Student: The target is acyl carrier protein phosphodiesterase from Paraglaciecola: MNYIAHIHIGSHTQTNLLGNFLGDFVKGSHLQHLPFEIEQGIRLHRSIDVFTDSHPLIIELRQCFPSNIRRMAGVIIDIYFDYLLMQSWKRYSDTHFNIVFANFYQQLEQFSLPDNAHFNKQAERLKTQQWLNQYVNVESCFRAFTSIEHRLRNKVMFADQAQSFLLLNGDKLESSFQQFYPECLDHGQRFVQDYSLNNNREK

The starting nanobody, numbered sequentially like the target, is: DVQLQESGGGLVQAGGSLRLSCAASGSLEDFLEVGWWRQAPGKEREFVARIDILDNIILADSVKGRFTISIDSAENTLALQMNRLKPEDTAVYYCFAEDDRPYWGQGTQVTVSS

A model of the two together, with the target as the first chain:
């Protein structure tokens, strides 16, 4: 899953939004020094990604991609699902995404990882540009694909074919998302319940 | 061409811990994915853990809750923290990166004695 889905899952499970965003930015040993709610959010984020990668609907959906861009299917789906979530937001949240994102930006404003340049760079872009709301528009996905092509030094060209595939197969992806995402949310709720009951946090 | 150099392998008793590191000649954050695979004697190479270009972390079921994968951006190293090691974890561990093609390290031996 990508940024918006993880932030929404934090809101849905009533877990720390910043923790759900952090994911793997924080080093493993560093988790023991974080507040419980942030550590919980980080572990939830990772559990959601594992659940998504192994889910039969997601595996099937990846196989529908043309063979020459299929290696990018996971990346394409993760980004596009943020767009689908934004389009169907009222189905999955009683709280408008503007409120959820405003709470996330407040948490982000008051947080830094001095020894993590990658996190600080991404966090600064989010704080200054506040671009999450732009994912109501599918063109935000297409810009993200082109940006990834540039990060890969144009060694993996996929963005034009991804756009064509998504425009042609939009109904299939939406159907897969509407079946998958409720299960993903239920997984998140179970993870949080089990984590709170069984976790012996170091003092 | 990308070069990957593993370190941190060795002999450890069951229940022990090891930390593997992989130094890379290119920015680890700019690959489609980076990760760890392992190969036990007489077996096929198997997936252990990965981080993709969107920062998603995936671990194999056999290592969940025991292994942690991370990137140190300042040192440009990929790490695998291995805790509660079992004899079944004995293998050669390979650092892996992929963009348009796969790149492999030479491997580092991990041996877990019972």
């Amino acid at each position: 899953m990508n940024y918006i889905a993880h932030i929404h899952i934090g809101s849905h499970t009533q877990t720390n939004l910043l923790g759900n965003f952090l994911g793997d930015f924080v080093k493993g040993s560093h988790l023991q020094h974080l507040p419980f709610e942030i550590e919980q959010g980080i572990r939830l984020h990772r559990s959601i990604d594992v659940f998504t990668d192994s889910h039969p609907l997601i595996i099937e959906l990846r196989q529908c991609f043309p063979s020459n861009i299929r290696r990018m299917a996971g990346v394409i789906i993760d980004i596009y699902f943020d767009y689908l979530l934004m389009q169907s937001w009222k189905r999955y949240s009683d709280t408008h995404f503007n409120i959820v994102f405003a709470n996330f930006y407040q948490q982000l404003e008051q947080f830094s990882l001095p020894d993590n340049a990658h996190f600080n760079k991404q966090a600064e872009r989010l704080k200054t540009q506040q671009w999450l709301n732009q994912y109501v528009n599918v063109e935000s996905c297409f810009r993200a694909f082109t940006s990834i092509e540039h990060r890969l030094r144009n060694k993996v060209m996929f963005a034009d074919q991804a756009q064509s595939f998504l425009l042609l197969n939009g109904d299939k992806l939406e159907s897969s998302f509407q079946q998958f995402y409720p299960e993903c949310l239920d997984h998140g709720q179970r993870f949080v319940q089990d984590y709170s009951l069984n976790n012996n946090r170091e003092k | 061409d990308v070069q990957l150099q593993e370190s941190g392998g060795g002999l450890v008793q069951a229940g022990g811990s090891l930390r593997l590191s992989c130094a890379a000649s290119g920015s680890l954050e700019d690959f489609l994915e980076v990760g760890w695979w392992r190969q036990a004697p007489g077996k096929e190479r198997e997936f252990v853990a990965r981080i993709d270009i969107l920062d998603n972390i995936i671990l194999a079921d056999s290592v969940k809750g025991r292994f942690t994968i991370s990137i140190d951006s300042a040192e440009n190293t990929l790490a695998l923290q291995m805790n509660r090691l079992k004899p079944e974890d004995t293998a050669v561990y390979y650092c892996f990166a992929e963009d348009d093609r796969p790149y492999w390290g030479q491997g580092t031996q991990v041996t877990v004695s019972s």

Tutor: All structures and binding outcomes here are computed predictions, not measurements.

Student: How does the nanobody with leucine 32 to phenylalanine and aspartate 55 to asparagine compare with the start?

Tutor: Its predicted affinity falls far short. Originally, Leu32 in CDR1 rests against target Arg71 and Met72, and Asp55 in CDR2 hydrogen-bonds to target His118. The mutant has no reliable pose, so contacts cannot tell us which mutation hurts. The start remains the parent, the design we build on.

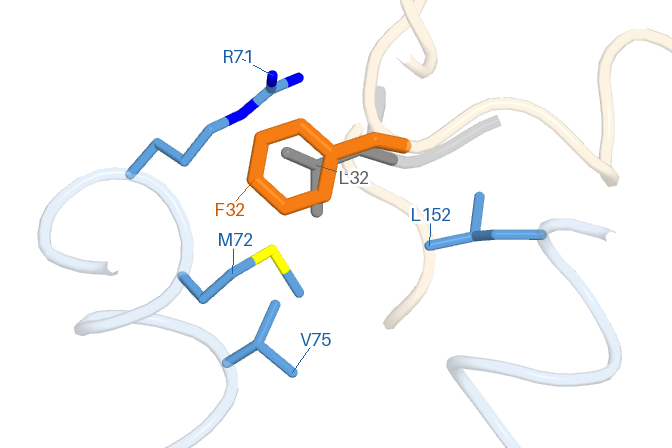
Leucine 32 to phenylalanine, with the old side chain gray, the new one orange, and target Arg71, Met72, Val75 and Leu152 blue. Throughout, dashed lines are the polar contacts of just the one model drawn; some don't hold up in repeat predictions, and the text doesn't count them.

Student: Predict the consequence of aspartate 55 to isoleucine with asparagine 56 to aspartate.

Tutor: Probably weaker engagement. These CDR2 positions lose their hydrogen bonds to target His118 and Asp78. Ile55 leans on target Asp24, while Asp56 sits among the target's Asp24, Asp49 and Asp78, which likely repel it.

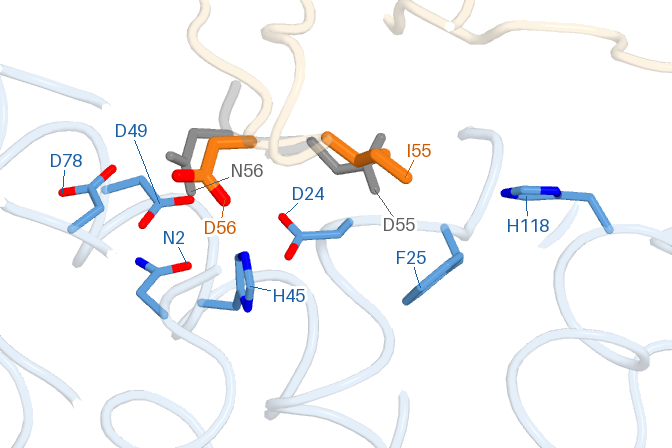
Aspartate 55 to isoleucine and asparagine 56 to aspartate, near target Asp24, Asp49, Asp78 and His118.

Student: Is aspartate 30 to glutamate with isoleucine 51 to arginine a gain or a loss?

Tutor: A wash, as predicted. In CDR1, Asp30 makes a salt bridge with target Arg151, and the longer Glu30 pairs with target Arg153 instead, perhaps an even trade. Position 51 in CDR2 has no lasting contact either way.

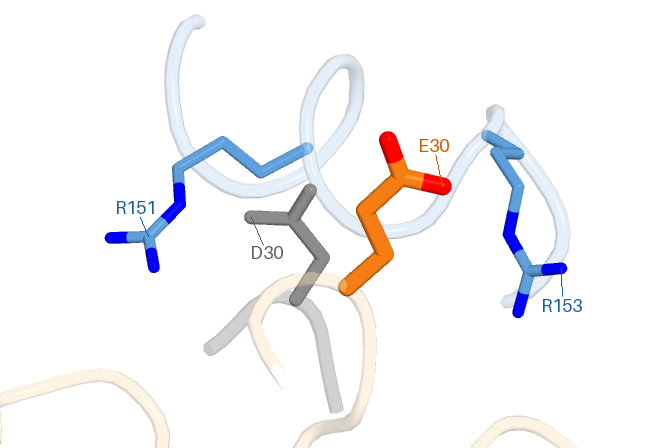
Aspartate 30 to glutamate, beside target Arg151 and Arg153.

Student: Tell me whether glutamate 33 to tyrosine with aspartate 55 to glycine affects binding.

Tutor: It seems to: predicted binding improves, making this the new parent. In CDR1, Tyr33 hydrogen-bonds to the backbone of target Arg71, where Glu33 had no stable partner. Gly55 gives up the bond to target His118 and only grazes target Asp24 and Lys27. Framework Ser70 now meets that lysine, though binder Arg50 loses its salt bridge to target Asp53. Shedding a side chain may let CDR2 settle better, but neither mutation is tested alone.

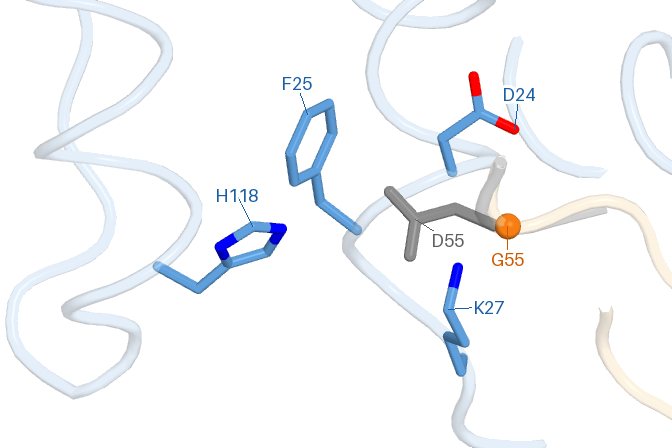
Aspartate 55 to glycine, near target Asp24, Phe25, Lys27 and His118.

Student: True or false: tyrosine 33 to glutamate with isoleucine 57 to threonine would favor binding.

Tutor: False; it is predicted to disfavor binding. Glu33 loses the hydrogen bond to target Arg71, while position 57 in CDR2 merely shifts from brushing target Asp49 and Val50 to brushing Lys27. Losing the tyrosine seems the likelier cause.

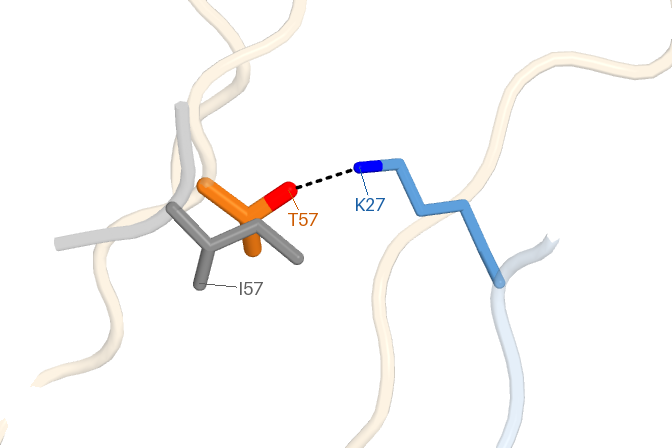
Isoleucine 57 to threonine, beside target Lys27.

Student: How does isoleucine 53 to tryptophan with glycine 55 to serine compare with the parent?

Tutor: It falls far short in modelled affinity, with no dependable placement. The parent's Ile53, in CDR2, nestles against target Ile148, Arg151 and Leu152, and its backbone hydrogen-bonds to that arginine. Tryptophan may be a poor fit there, though Ser55 could also contribute.

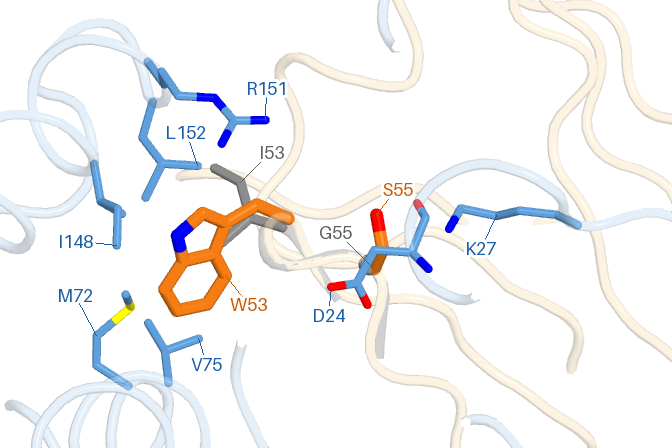
Isoleucine 53 to tryptophan and glycine 55 to serine, overlaid on the parent's pose near target Asp24, Lys27, Ile148, Arg151 and Leu152.

Student: Predict the effect of glutamate 29 to alanine with isoleucine 53 to serine.

Tutor: Probably much weaker engagement. In the parent, Glu29 in CDR1 lies against target His118, with a backbone hydrogen bond to target Arg151. Small, polar serine presumably cannot replace Ile53's hydrophobic packing, but the mutant's pose is too uncertain to apportion blame.

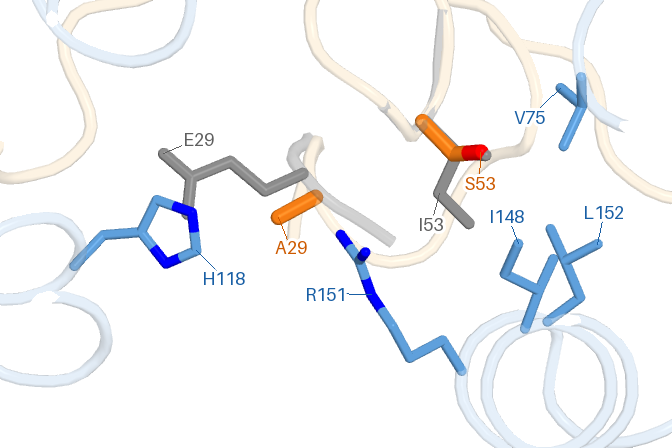
Glutamate 29 to alanine and isoleucine 53 to serine, overlaid on the parent's pose near target His118, Ile148, Arg151 and Leu152.

Student: Is aspartate 30 to glutamate with isoleucine 53 to glutamine a gain or a loss?

Tutor: A large predicted loss, without a trustworthy pose. Glu30 was tolerated earlier, so suspicion falls on Gln53, whose polar amide would suit target Ile148 and Leu152 poorly.

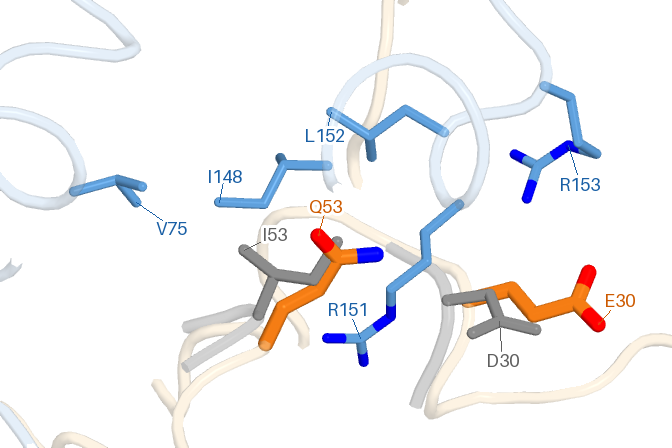
Aspartate 30 to glutamate and isoleucine 53 to glutamine, overlaid on the parent's pose near target Ile148, Arg151, Leu152 and Arg153.

Student: Does aspartate 30 to tyrosine with isoleucine 53 to glutamine affect binding?

Tutor: It seems to: computed binding weakens sharply, and no clear pose emerges. Besides carrying Gln53 again, this mutant lacks the charge that pairs Asp30 with target Arg151.

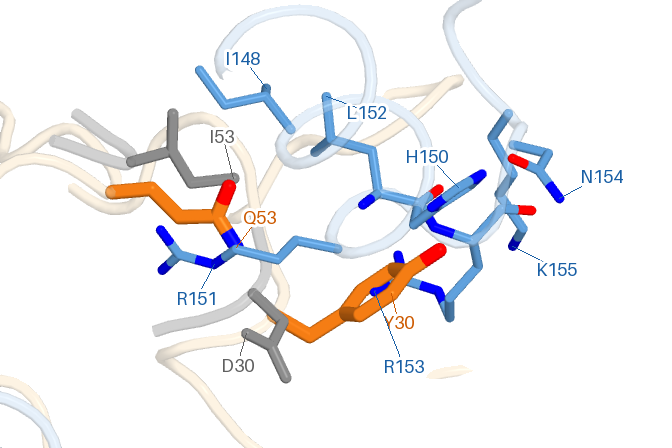
Aspartate 30 to tyrosine and isoleucine 53 to glutamine, overlaid on the parent's pose near target Ile148, Arg151, Leu152 and Arg153.

Student: True or false: asparagine 56 to lysine with isoleucine 58 to alanine would favor binding.

Tutor: True, by prediction, and both mutations join the parent. Asn56 hydrogen-bonded to target Asp78; Lys56 forms salt bridges with target Asp53 and Asp78 and lies along Asp49. A positive charge plausibly suits this acidic patch, despite target Arg62 nearby. Ala58, also in CDR2, keeps little of isoleucine's contact with target Asp53, and its contribution is unclear. Binder Tyr33 loses its hydrogen bond.

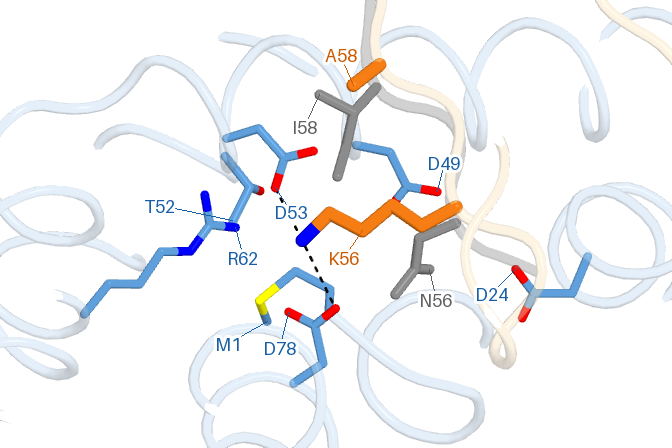
Asparagine 56 to lysine and isoleucine 58 to alanine, near target Asp49, Asp53, Arg62 and Asp78.

Student: How does arginine 101 to lysine with proline 102 to aspartate compare?

Tutor: It closely matches the parent in predicted affinity and is not kept. These CDR3 positions are peripheral: Arg101 only skims target Arg71, and Pro102 and both replacements make no persistent contact.

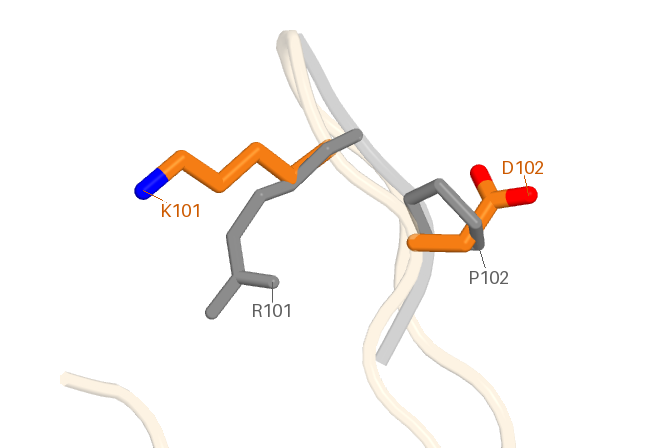
Arginine 101 to lysine and proline 102 to aspartate, with no target residue close enough to draw.

Student: Predict the consequence of isoleucine 57 to threonine with proline 102 to aspartate.

Tutor: Probably no change in engagement, so the parent stays. Thr57 rests against target Lys27 as Ile57 now does, and position 102 still has no steady partner.

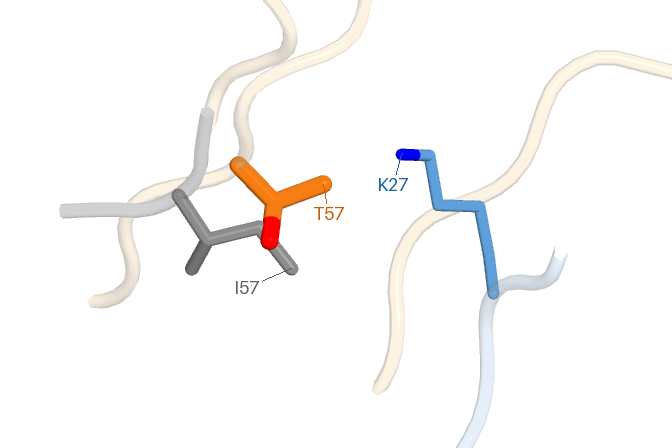
Isoleucine 57 to threonine, next to target Lys27.

Student: Is tyrosine 33 to glutamate with glycine 55 to histidine a gain or a loss?

Tutor: A large loss, as modelled. Glu33 drops tyrosine's faint contact with target Arg71. His55 keeps the backbone hydrogen bond that glycine now makes to target Lys27, and adds contacts with target Asp24 and His118. Those additions do not explain the loss, though in CDR3 Asp100 lets go of target Arg71, and Asp99 of target Lys155.

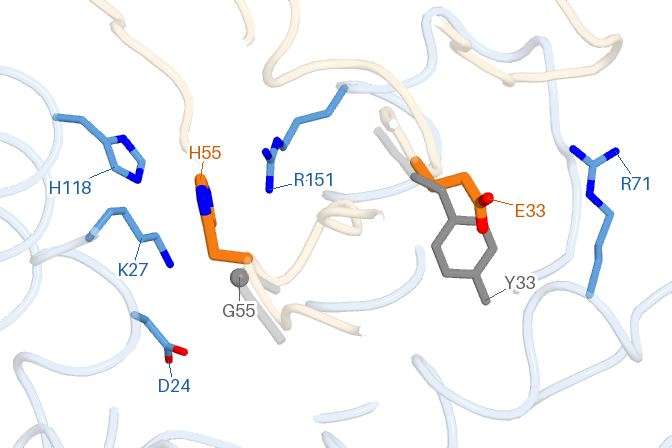
Tyrosine 33 to glutamate and glycine 55 to histidine, near target Asp24, Lys27, Arg71 and His118.

Student: Tell me whether leucine 32 to isoleucine with isoleucine 57 to threonine affects binding.

Tutor: It isn't predicted to, and the parent stands. Ile32 retains target Arg71 and Met72 and also reaches Leu152 and Val156, while Thr57 stays on target Lys27. Either aliphatic side chain apparently serves at 32.

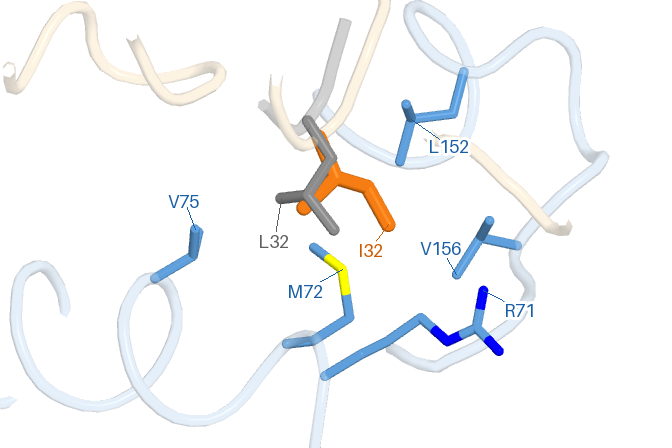
Leucine 32 to isoleucine, among target Arg71, Met72, Leu152 and Val156.

Student: True or false: glycine 55 to glutamate with aspartate 100 to alanine would favor binding.

Tutor: False; it is expected to disfavor binding strongly. Ala100 preserves aspartate's contacts with target Arg71 and Lys155, making Glu55 the likelier culprit. It hydrogen-bonds to target His118 but presses on target Asp24. Meanwhile, binder Lys56 shifts among the target's aspartates, suggesting that a side chain at 55 displaces the loop.

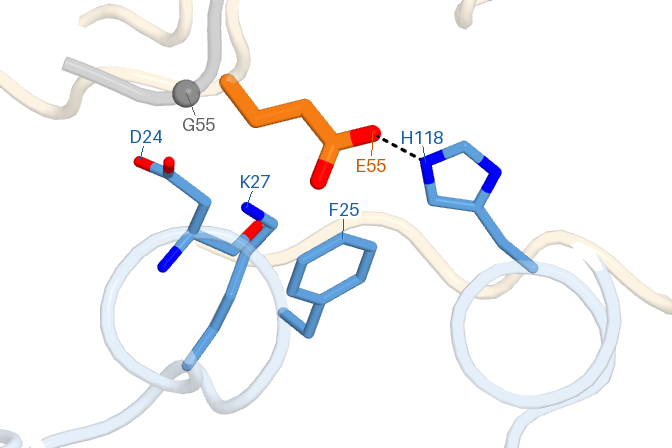
Glycine 55 to glutamate, near target Asp24, Phe25, Lys27 and His118.

Student: How does tyrosine 33 to arginine with glycine 55 to histidine compare?

Tutor: It falls short of the parent in predicted affinity. Arg33 gains a hydrogen bond to the backbone of target Arg71, but His55 exchanges the bond to target Lys27 for packing against Asp24. Binder Lys56 also loses its salt bridge to target Asp53, again hinting at a shifted loop.

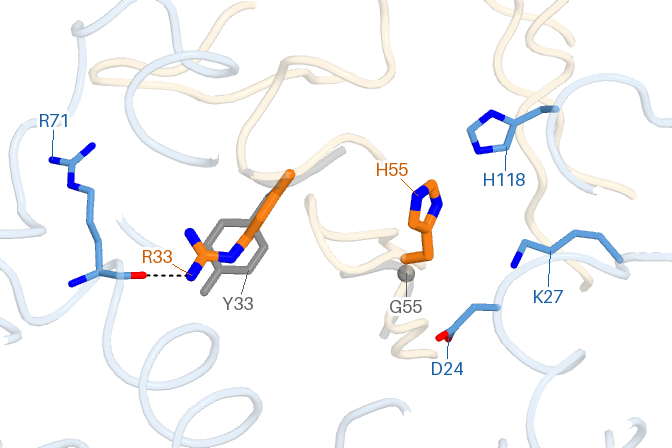
Tyrosine 33 to arginine and glycine 55 to histidine, near target Asp24, Lys27, Arg71 and His118.

Student: Predict the effect of aspartate 30 to leucine with leucine 54 to arginine.

Tutor: Probably weaker engagement. Leu30 forfeits the salt bridge to target Arg151. In CDR2, Leu54 covers target Val75 and Ile79; Arg54 keeps the valine, leaves the isoleucine and pairs with target Asp78. The new salt bridge apparently cannot repay those losses.

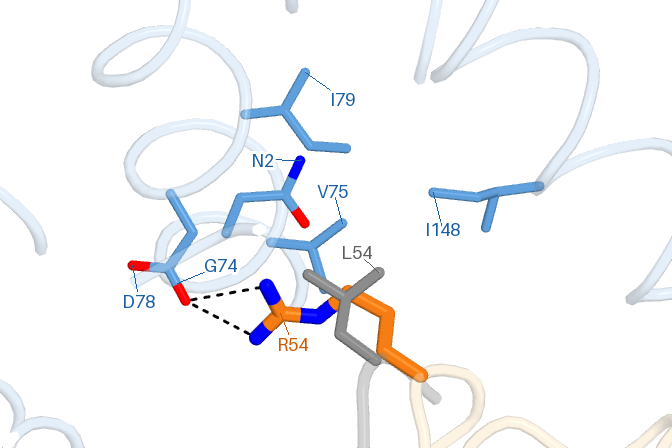
Leucine 54 to arginine, near target Val75, Asp78 and Ile79.

Student: Is tyrosine 33 to glutamate with alanine 58 to leucine a gain or a loss?

Tutor: A predicted loss. Tyr33 and Ala58 lightly touch target Arg71 and Asp53 respectively, and neither replacement holds a contact. Binder Leu32 and Asp100 also lose contacts with target Arg71, which may matter more.

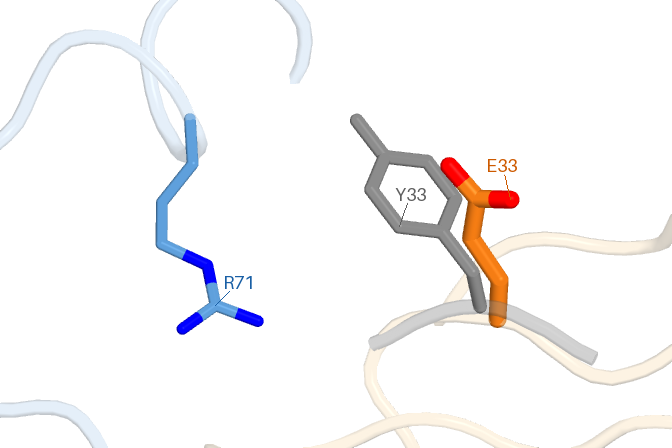
Tyrosine 33 to glutamate, beside target Arg71.

Student: Which design is best overall?

Tutor: The one carrying glutamate 33 to tyrosine, aspartate 55 to glycine, asparagine 56 to lysine and isoleucine 58 to alanine. Its interface is confidently modelled, and it is predicted to bind far better than the start.

Its sequence is: DVQLQESGGGLVQAGGSLRLSCAASGSLEDFLYVGWWRQAPGKEREFVARIDILGKIALADSVKGRFTISIDSAENTLALQMNRLKPEDTAVYYCFAEDDRPYWGQGTQVTVSS

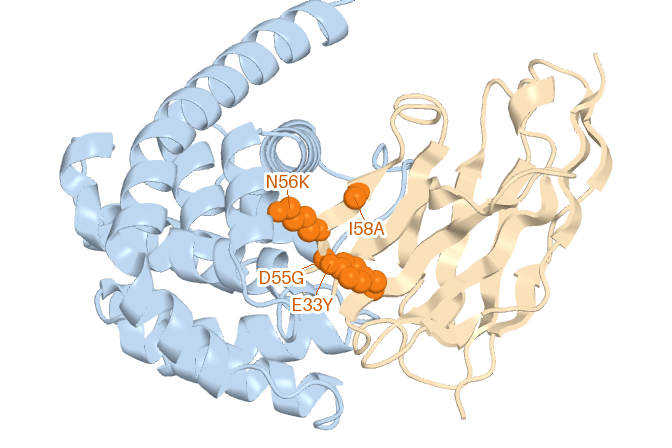
The whole final complex, with the target pale blue, the binder pale orange and side chains that differ from the start as orange spheres.

Student: What does this target want from a binder?

Tutor: The predictions favor an aliphatic core: Ile53 against target Ile148 and Leu152, Leu54 against target Val75 and Ile79, and leucine or isoleucine at 32 against target Met72. Around it they favor complementary charges, with lysine at 56 facing target Asp53 and Asp78, and an acid at 30 facing target Arg151 or Arg153. Binder Glu98 and Asp99, never varied, pair with target Arg71 and Arg153. Glycine at 55 and tyrosine at 33 are favored together, while 57, 101 and 102 tolerate the changes tried.

They argue against polar or bulky replacements at 53, a side chain at 55, and acids at 33 or 56, although the mutations all come in pairs, so each preference is an inference.